Side-chain swaps in a nanobody against an Acinetobacter DUF3347 protein

Target, a DUF3347 domain-containing protein from Acinetobacter: MKKLICVLALGLCSVSSFAAESALKAHSQQELEQKLEQSTQKHDAEMQAFLNSIDPKATQFTSQQSQHFCKITQGLINDMYAVLDQNRELLVEEDRKVTKQEFITQAVYEAPDYQSLQKMGVNCKLK

Starting nanobody: QVQLQESGGGLVQAGDSLRLSCAASGRTIIIQAMGWFRQAPGKEREFVAGIKWSDDSTHYADFVKGRFTISRDNVKNTVYLQMNSLKPEDTAVYYCAAGQRGSISTNPEEYAYWGQGTQVTVSS

Predicted structure:
């Protein structure tokens, strides 16, 4: 009854503004880490399906395969950065001012796995 | 940009306990799982234990069931491996690994960051 009354109570819909902010906001370090993992899990099935579709003997990605990898990666980065940006007070001091481009560089471009993928023809222009 | 440093290895006798530590530094926000692997001379690196960052859930290789415990100190960004009832076959270099995915994997190729390793030697 109270939830239905809150919806019907018109001006109390200011609660919905609060609910939208709460979707990304974490109230503890553990909650922040859970939200980051949820972002990874959201894209994980698509990335695994994509990787399973590639010939295991292939030495190069096609241009289309590279673009597909980069699209999935961009979606993951967007979701993770949105969580980080909403929760900067929970980050260690050196990370509180992290820009999206710095995050992309460290999470993707500098990762050893990505450097191996570049040798196979992956060239992501993440934004 | 993530750096891992193991410590706590050494020479002990069978039946002894030992605690390994792995301190993570740098841009650790990208870490979603950490684990321990070991490698004996002439053998492949094998999974020992892993922990998820998000909920501290754990997974252990069958051979360590009941003897080893992985845990985490979220204040110090440090992961521990408590090793009890050590056996001579536990002799190996123990490596800490960190991954950017939230699942614990037994496959070393799923981990992007590695420490230099710490030697554990168990004499009879």
């Amino acid at each position: 009854m109270k939830k239905l009354i809150c919806v019907l109570a018109l001006g109390l819909c200011s609660v919905s503004s609060f609910a939208a902010e709460s979707a990304l906001k974490a109230h503890s370090q553990q909650e922040l880490e859970q939200k980051l993992e949820q972002s990874t899990q959201k894209h994980d099935a698509e990335m695994q399906a994509f990787l399973n579709s590639i010939d295991p003997k292939a030495t190069q990605f096609t241009s289309q395969q590279s673009q597909h990898f980069c699209k999935i990666t961009q979606g993951l980065i967007n979701d993770m950065y949105a969580v980080l940006d909403q929760n900067r007070e929970l980050l260690v001091e050196e990370d509180r001012k992290v820009t999206k481009q710095e995050f992309i560089t460290q999470a993707v471009y500098e990762a050893p796995d990505y450097q191996s993928l570049q040798k196979m023809g992956v060239n992501c222009k993440l934004k | 940009q993530v750096q891992l440093q193991e410590s706590g290895g050494g020479l002990v006798q069978a039946g002894d306990s030992l605690r390994l530590s792995c301190a993570a530094s740098g841009r650790t926000i990208i870490i979603q799982a950490m684990g321990w692997f070991r490698q004996a001379p002439g053998k492949e690196r094998e999974f020992v234990a892993g922990i998820k960052w998000s909920d501290d859930s754990t997974h252990y290789a069958d051979f360590v069931k009941g003897r080893f415990t992985i845990s985490r100190d979220n204040v110090k960004n440090t992961v521990y491996l408590q090793m009890n009832s050590l056996k001579p076959e536990d002799t190996a270099v123990y490596y800490c690994a960190a991954g950017q995915r939230g699942s614990i994997s037994t496959n070393p190729e799923e981990y992007a960051y590695w420490g230099q390793g710490t030697q554990v030697t168990v004499s009879s």

The site is mostly helical. The binder's CDR1 meets hydrophobic target residues, including L84, L91 and V98, and the acidic D95. CDR2 faces the target helix bearing E33, Q34 and E37, while CDR3 reaches target A107 and D44. Numbering is sequential along each chain, not by an antibody scheme.

All structures here are modeled, so every effect on binding is a prediction, not a measurement. Each design is made from the working design, the best so far, and replaces it only by outperforming it.

Design 1. S54G removes a CDR2 side chain that rests against target Q34 and E37 and hydrogen-bonds to E37. Per the model, the swap probably impairs recognition of the target. No reliable pose emerges, but glycine may give up packing and loosen the loop.

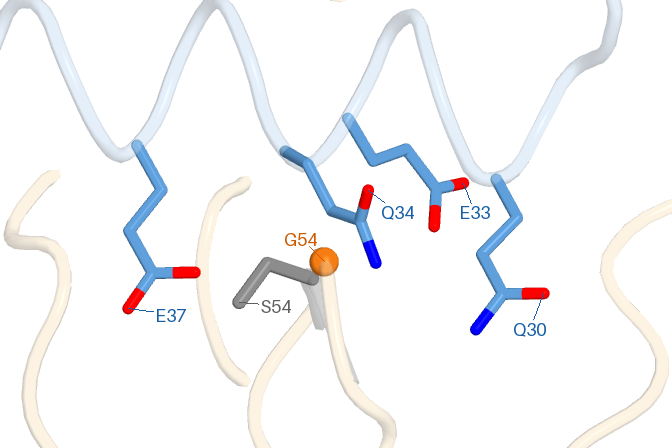
Binder S54G beside target Q30, E33, Q34 and E37, with the old side chain gray, the new one orange and target residues blue. Throughout, dashed lines are the polar contacts of just the one model drawn; the description keeps to bonds found in a majority of the models.

Design 2. G26S adds a hydroxyl in CDR1, where glycine only grazes target E94. If the binder takes on this swap, its engagement is expected to be preserved. S26 contacts and hydrogen-bonds to E94, but binder I29 loses target L91, so the changes may cancel. G26 is retained.

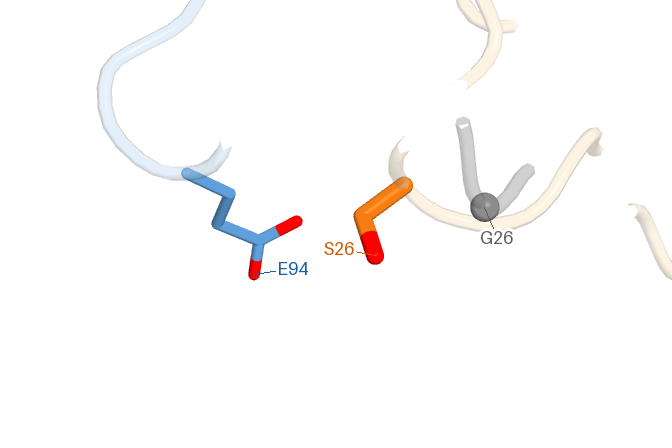
Binder G26S beside target E94.

Design 3. K52R changes the CDR2 residue that forms a salt bridge with target E37. The variant is predicted to bind more avidly than the working design. The bridge persists, and arginine's flat guanidinium group may pair with the carboxylate better than lysine's amine does. R52 is carried forward.

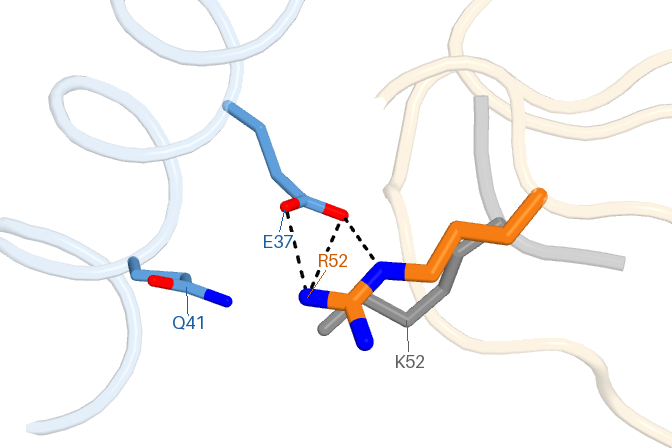
Binder K52R beside target E37 and Q41.

Design 4. I30H/Q32H alters two CDR1 residues: I30 sits against target A107, while Q32 touches E37 and hydrogen-bonds to T40. The binder bearing both is predicted to engage less tightly. Its pose is uncertain. Histidine may be too polar at 30 or too rigid at 32, but the effects cannot be separated.

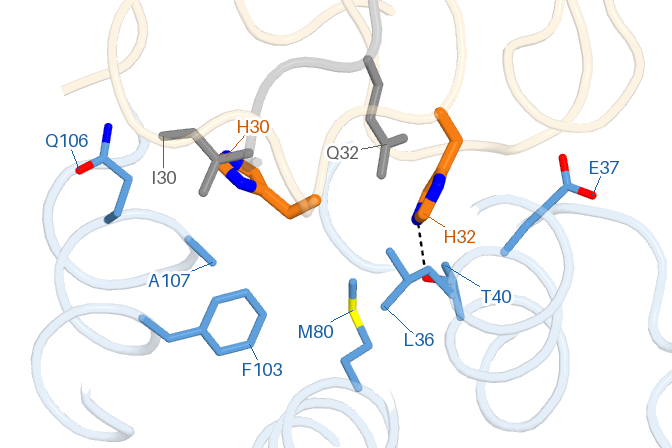
Binder I30H/Q32H among target L36, E37, T40, M80, F103, Q106 and A107.

Design 5. G26F/S54R enlarges two small residues. G26 skims target E94 and D95. S54 keeps its Q34 and E37 contacts in the working design, and its backbone hydrogen-bonds to Q30. Per the model, the pair probably impairs recognition severely, leaving no dependable pose. Arginine may crowd the helix despite the favorable charge nearby, though F26 could also contribute.

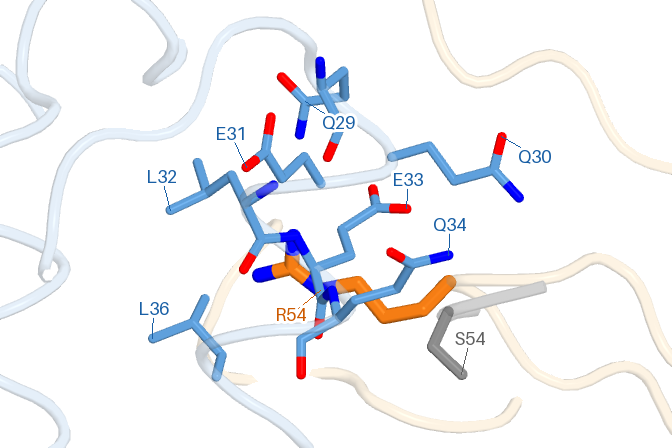
Binder S54R, overlaid on the earlier pose, beside target Q29 through Q34 and L36.

Design 6. D55E lengthens a CDR2 acid that lightly brushes target Q30. With this swap, engagement is expected to be impaired. The model settles on no clear pose, and the old contact explains little. Aspartate may help shape the CDR2 turn.

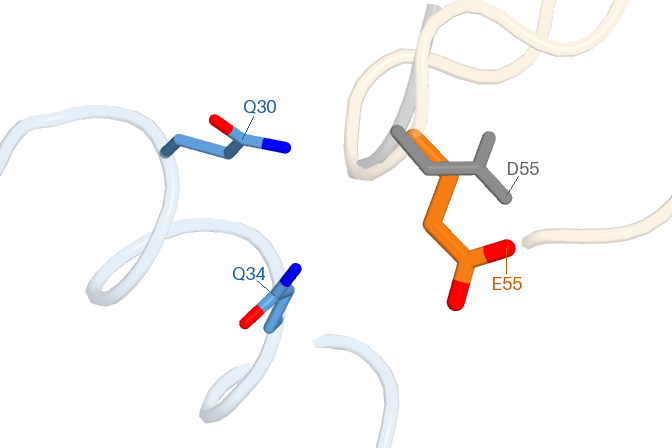
Binder D55E beside target Q30 and Q34.

Design 7. S54T adds a methyl group to the serine lying against target Q34 and E37. The variant is predicted to bind far less avidly, and it cannot be placed with confidence. Threonine keeps the hydroxyl, so the result suggests too little room for a branched side chain.

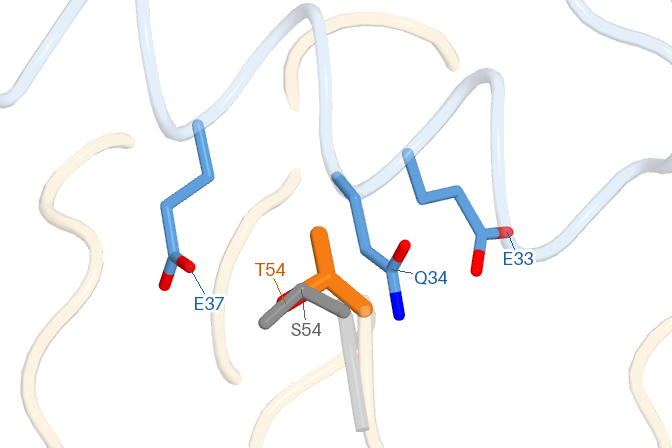
Binder S54T, overlaid on the earlier pose, beside target E33, Q34 and E37.

Design 8. G26K/S54L puts a positive charge at the glycine near target E94 and D95, and a hydrophobic group at the serine bonded to E37. This binder is expected to engage much less tightly and has no reliable pose. Crowding by leucine would agree with design 7, but the role of K26 is unresolved.

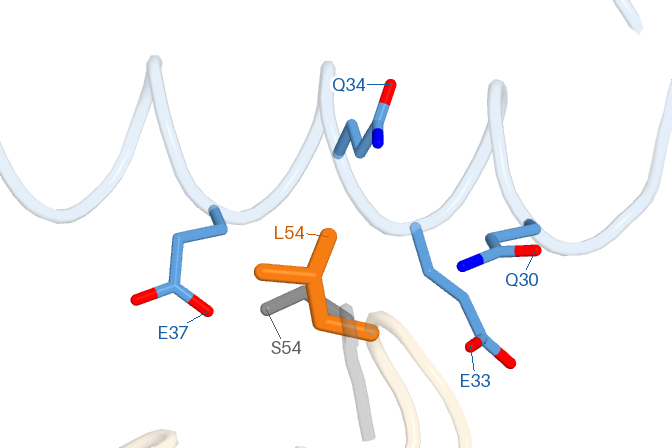
Binder S54L beside target Q30, E33, Q34 and E37.

Design 9. G26N/Y113Q introduces two amides. G26 makes only glancing contact with target E94 and D95, as does Y113 of CDR3 with target Q106. Per the model, recognition is probably much impaired, and the pose is undefined. Such faint contacts do not explain the loss; either swap might disturb its own loop.

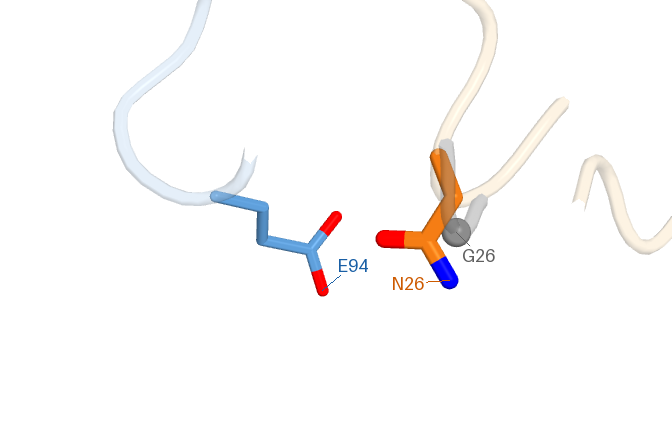
Binder G26N, overlaid on the earlier pose, beside target E94.

Design 10. G26K/G102R places basic residues at two glycines, one at the edge of target E94 and D95, the other in CDR3 just reaching E37. If the binder takes on both, engagement is expected to be greatly impaired. No trustworthy pose results. Charge complementarity appears insufficient, perhaps because one or both positions lack room.

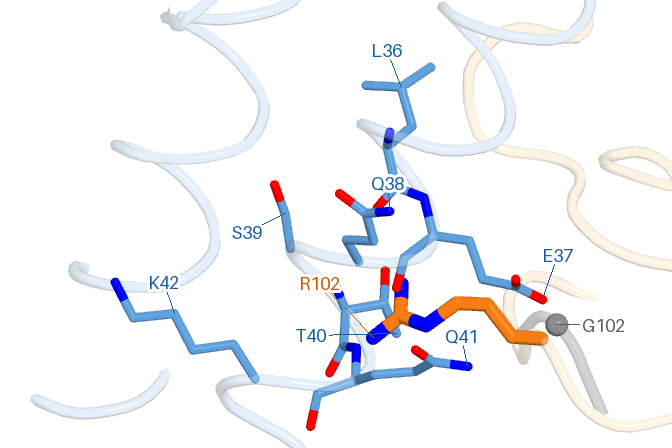
Binder G102R beside target L36 through K42.

Design 11. S103P changes a CDR3 residue with no stable target contact. The variant is predicted to bind more avidly than the working design. Proline makes no stable contact either, but its neighbors rearrange. Binder Q100 moves its hydrogen bond from the backbone of target A107 to that of Q106 and packs against A111. Binder R101 trades its D44 salt bridge for a bond to the A107 backbone, and binder Q32 releases T40. Proline may stiffen CDR3 in a useful shape, and it is carried forward.

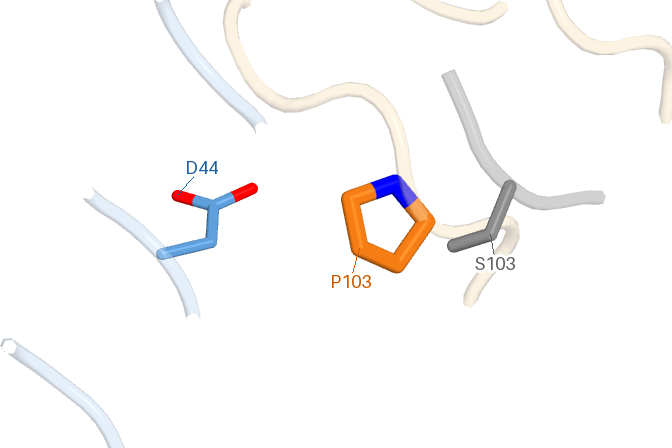
Binder S103P with target D44.

Design 12. W53I replaces the CDR2 aromatic ring lying against target E33 with a smaller aliphatic group. This binder is predicted to engage more tightly. I53 still contacts E33, and the binder-to-target pairs Q32–T40, Q100–A107 and R101–D44 return, while I30–F103, R72–E33 and Q100–Q106 are lost. The smaller residue may let the loops reseat, though this mixed exchange offers no single cause. I53 joins the working design.

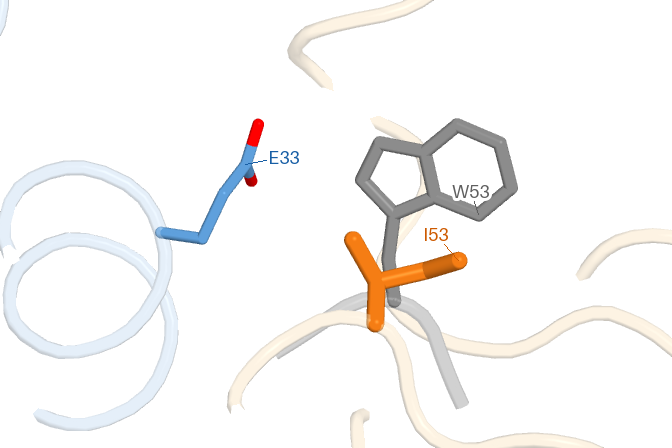
Binder W53I beside target E33.

Design 13. G102S adds a small side chain to the CDR3 glycine that grazes target E37. Per the model, it probably impairs recognition severely. Yet S102 touches and hydrogen-bonds to E37, and binder R72 regains its salt bridge with E33. These contacts do not explain the result. The loop may need a backbone conformation that favors glycine, which would also fit design 10.

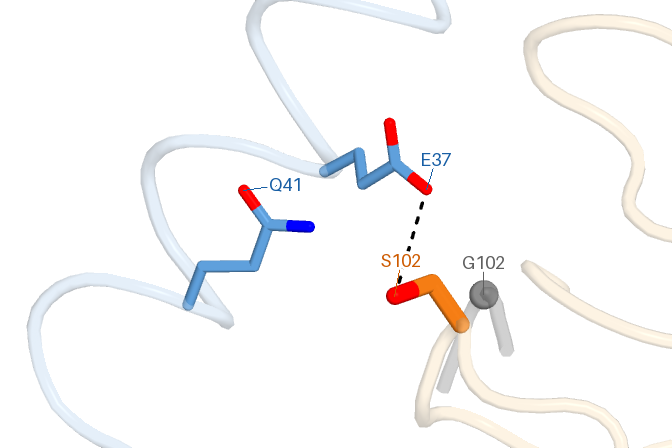
Binder G102S beside target E37 and Q41.

Design 14. D55Q lengthens and neutralizes the aspartate at the margin of target Q30. With this swap, engagement is expected to be greatly impaired, and no clear pose is found. Since glutamate also fares poorly, the short carboxylate may be supporting CDR2 itself.

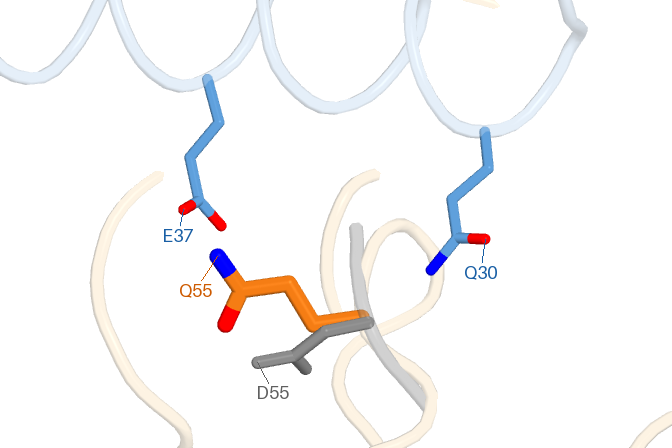
Binder D55Q, overlaid on the earlier pose, beside target Q30 and E37.

Design 15. S54A removes the hydroxyl that bonds to target E37. The variant is predicted to bind about as well as the working design. Alanine still fits against Q34 and E37, and its backbone bonds to Q34 as well as Q30. Alongside the other swaps here, this suggests that a small side chain matters more than the hydroxyl. S54 stays.

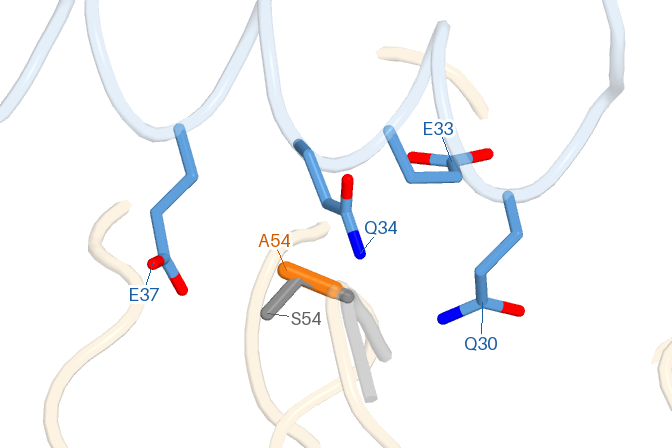
Binder S54A beside target Q30, E33, Q34 and E37.

Design 16. I29Y/I53W enlarges the CDR1 residue touching target L36, L84 and L91, and restores tryptophan against target E33. The binder bearing both is predicted to engage more tightly, and both are carried forward. The pose shifts. Y29 leaves L36 but spans L84, L91, D95, V98 and F103 and hydrogen-bonds to Q106, while W53 adds a hydrogen bond to E33. Binder I30 gains F103 and Q106, and binder R27 exchanges its Q106 bond for a backbone bond to D95; Q32–T40 and Q100–A107 are lost. Only Y29 separates this sequence from the already surpassed design 11, which supports a benefit from tyrosine, probably through filling the hydrophobic patch.

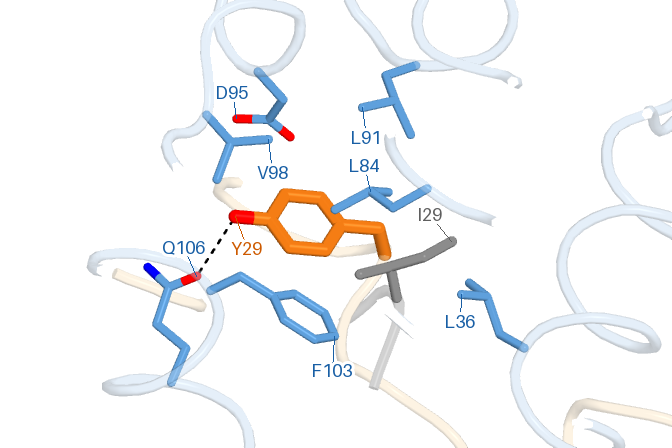
Binder I29Y among target L36, L84, L91, D95, V98, F103 and Q106.

Design 17. Y29L/Q100R replaces the tyrosine spanning that patch and the CDR3 glutamine that bonds to the target Q106 backbone and touches A111. Per the model, the pair probably impairs recognition severely. L29 keeps only L84, D95 and F103, and the I30–Q106 contact and W53–E33 hydrogen bond disappear. R100 bonds to the A107 backbone and forms a salt bridge with D113, while binder Q32 regains T40. Reduced coverage of the patch may outweigh these gains, but neither swap is tested alone.

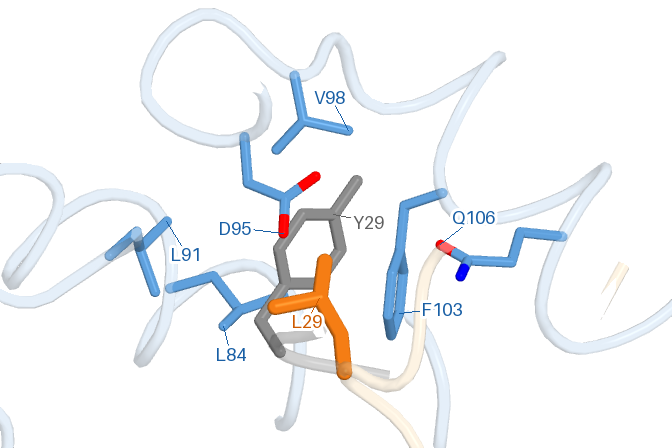
Binder Y29L among target L84, L91, D95, V98, F103 and Q106.

The best overall is design 16, which carries I29Y/K52R/S103P. It has a confidently modeled interface and is predicted to bind far better than the starting nanobody.

Final sequence: QVQLQESGGGLVQAGDSLRLSCAASGRTYIIQAMGWFRQAPGKEREFVAGIRWSDDSTHYADFVKGRFTISRDNVKNTVYLQMNSLKPEDTAVYYCAAGQRGPISTNPEEYAYWGQGTQVTVSS

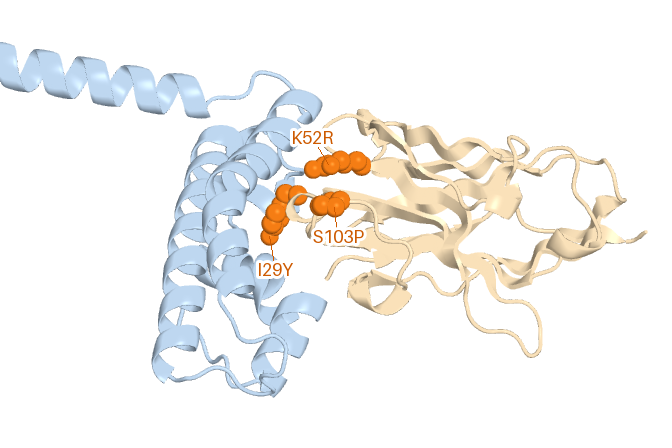
The final complex, with the target pale blue, the binder pale orange and side chains that differ from the start as orange spheres.

Against this target, the predictions favor hydrophobic coverage surrounded by polar anchors. In CDR1, tyrosine at 29 covers target L84, L91, V98 and F103 while bonding to Q106, supported by I30 and by R27, which pairs with target D95 and E102. Facing the target's acidic helix, they favor arginine at binder 52 for E37 and serine or alanine at 54. Binder W53 and framework R72 meet target E33, although isoleucine outperforms tryptophan at 53 when position 29 is isoleucine. In CDR3, proline is favored at 103, with Q100 and R101 bonding to the target backbone, R101 pairing with D113, and Y113 bonding to E110.

The predictions argue against glycine or anything larger than serine at binder 54, against lengthening D55, and against replacing G102. Added positive charge or an extra hydrogen bond is not in itself enough, and residues that scarcely touch the target may still be needed to shape the loops.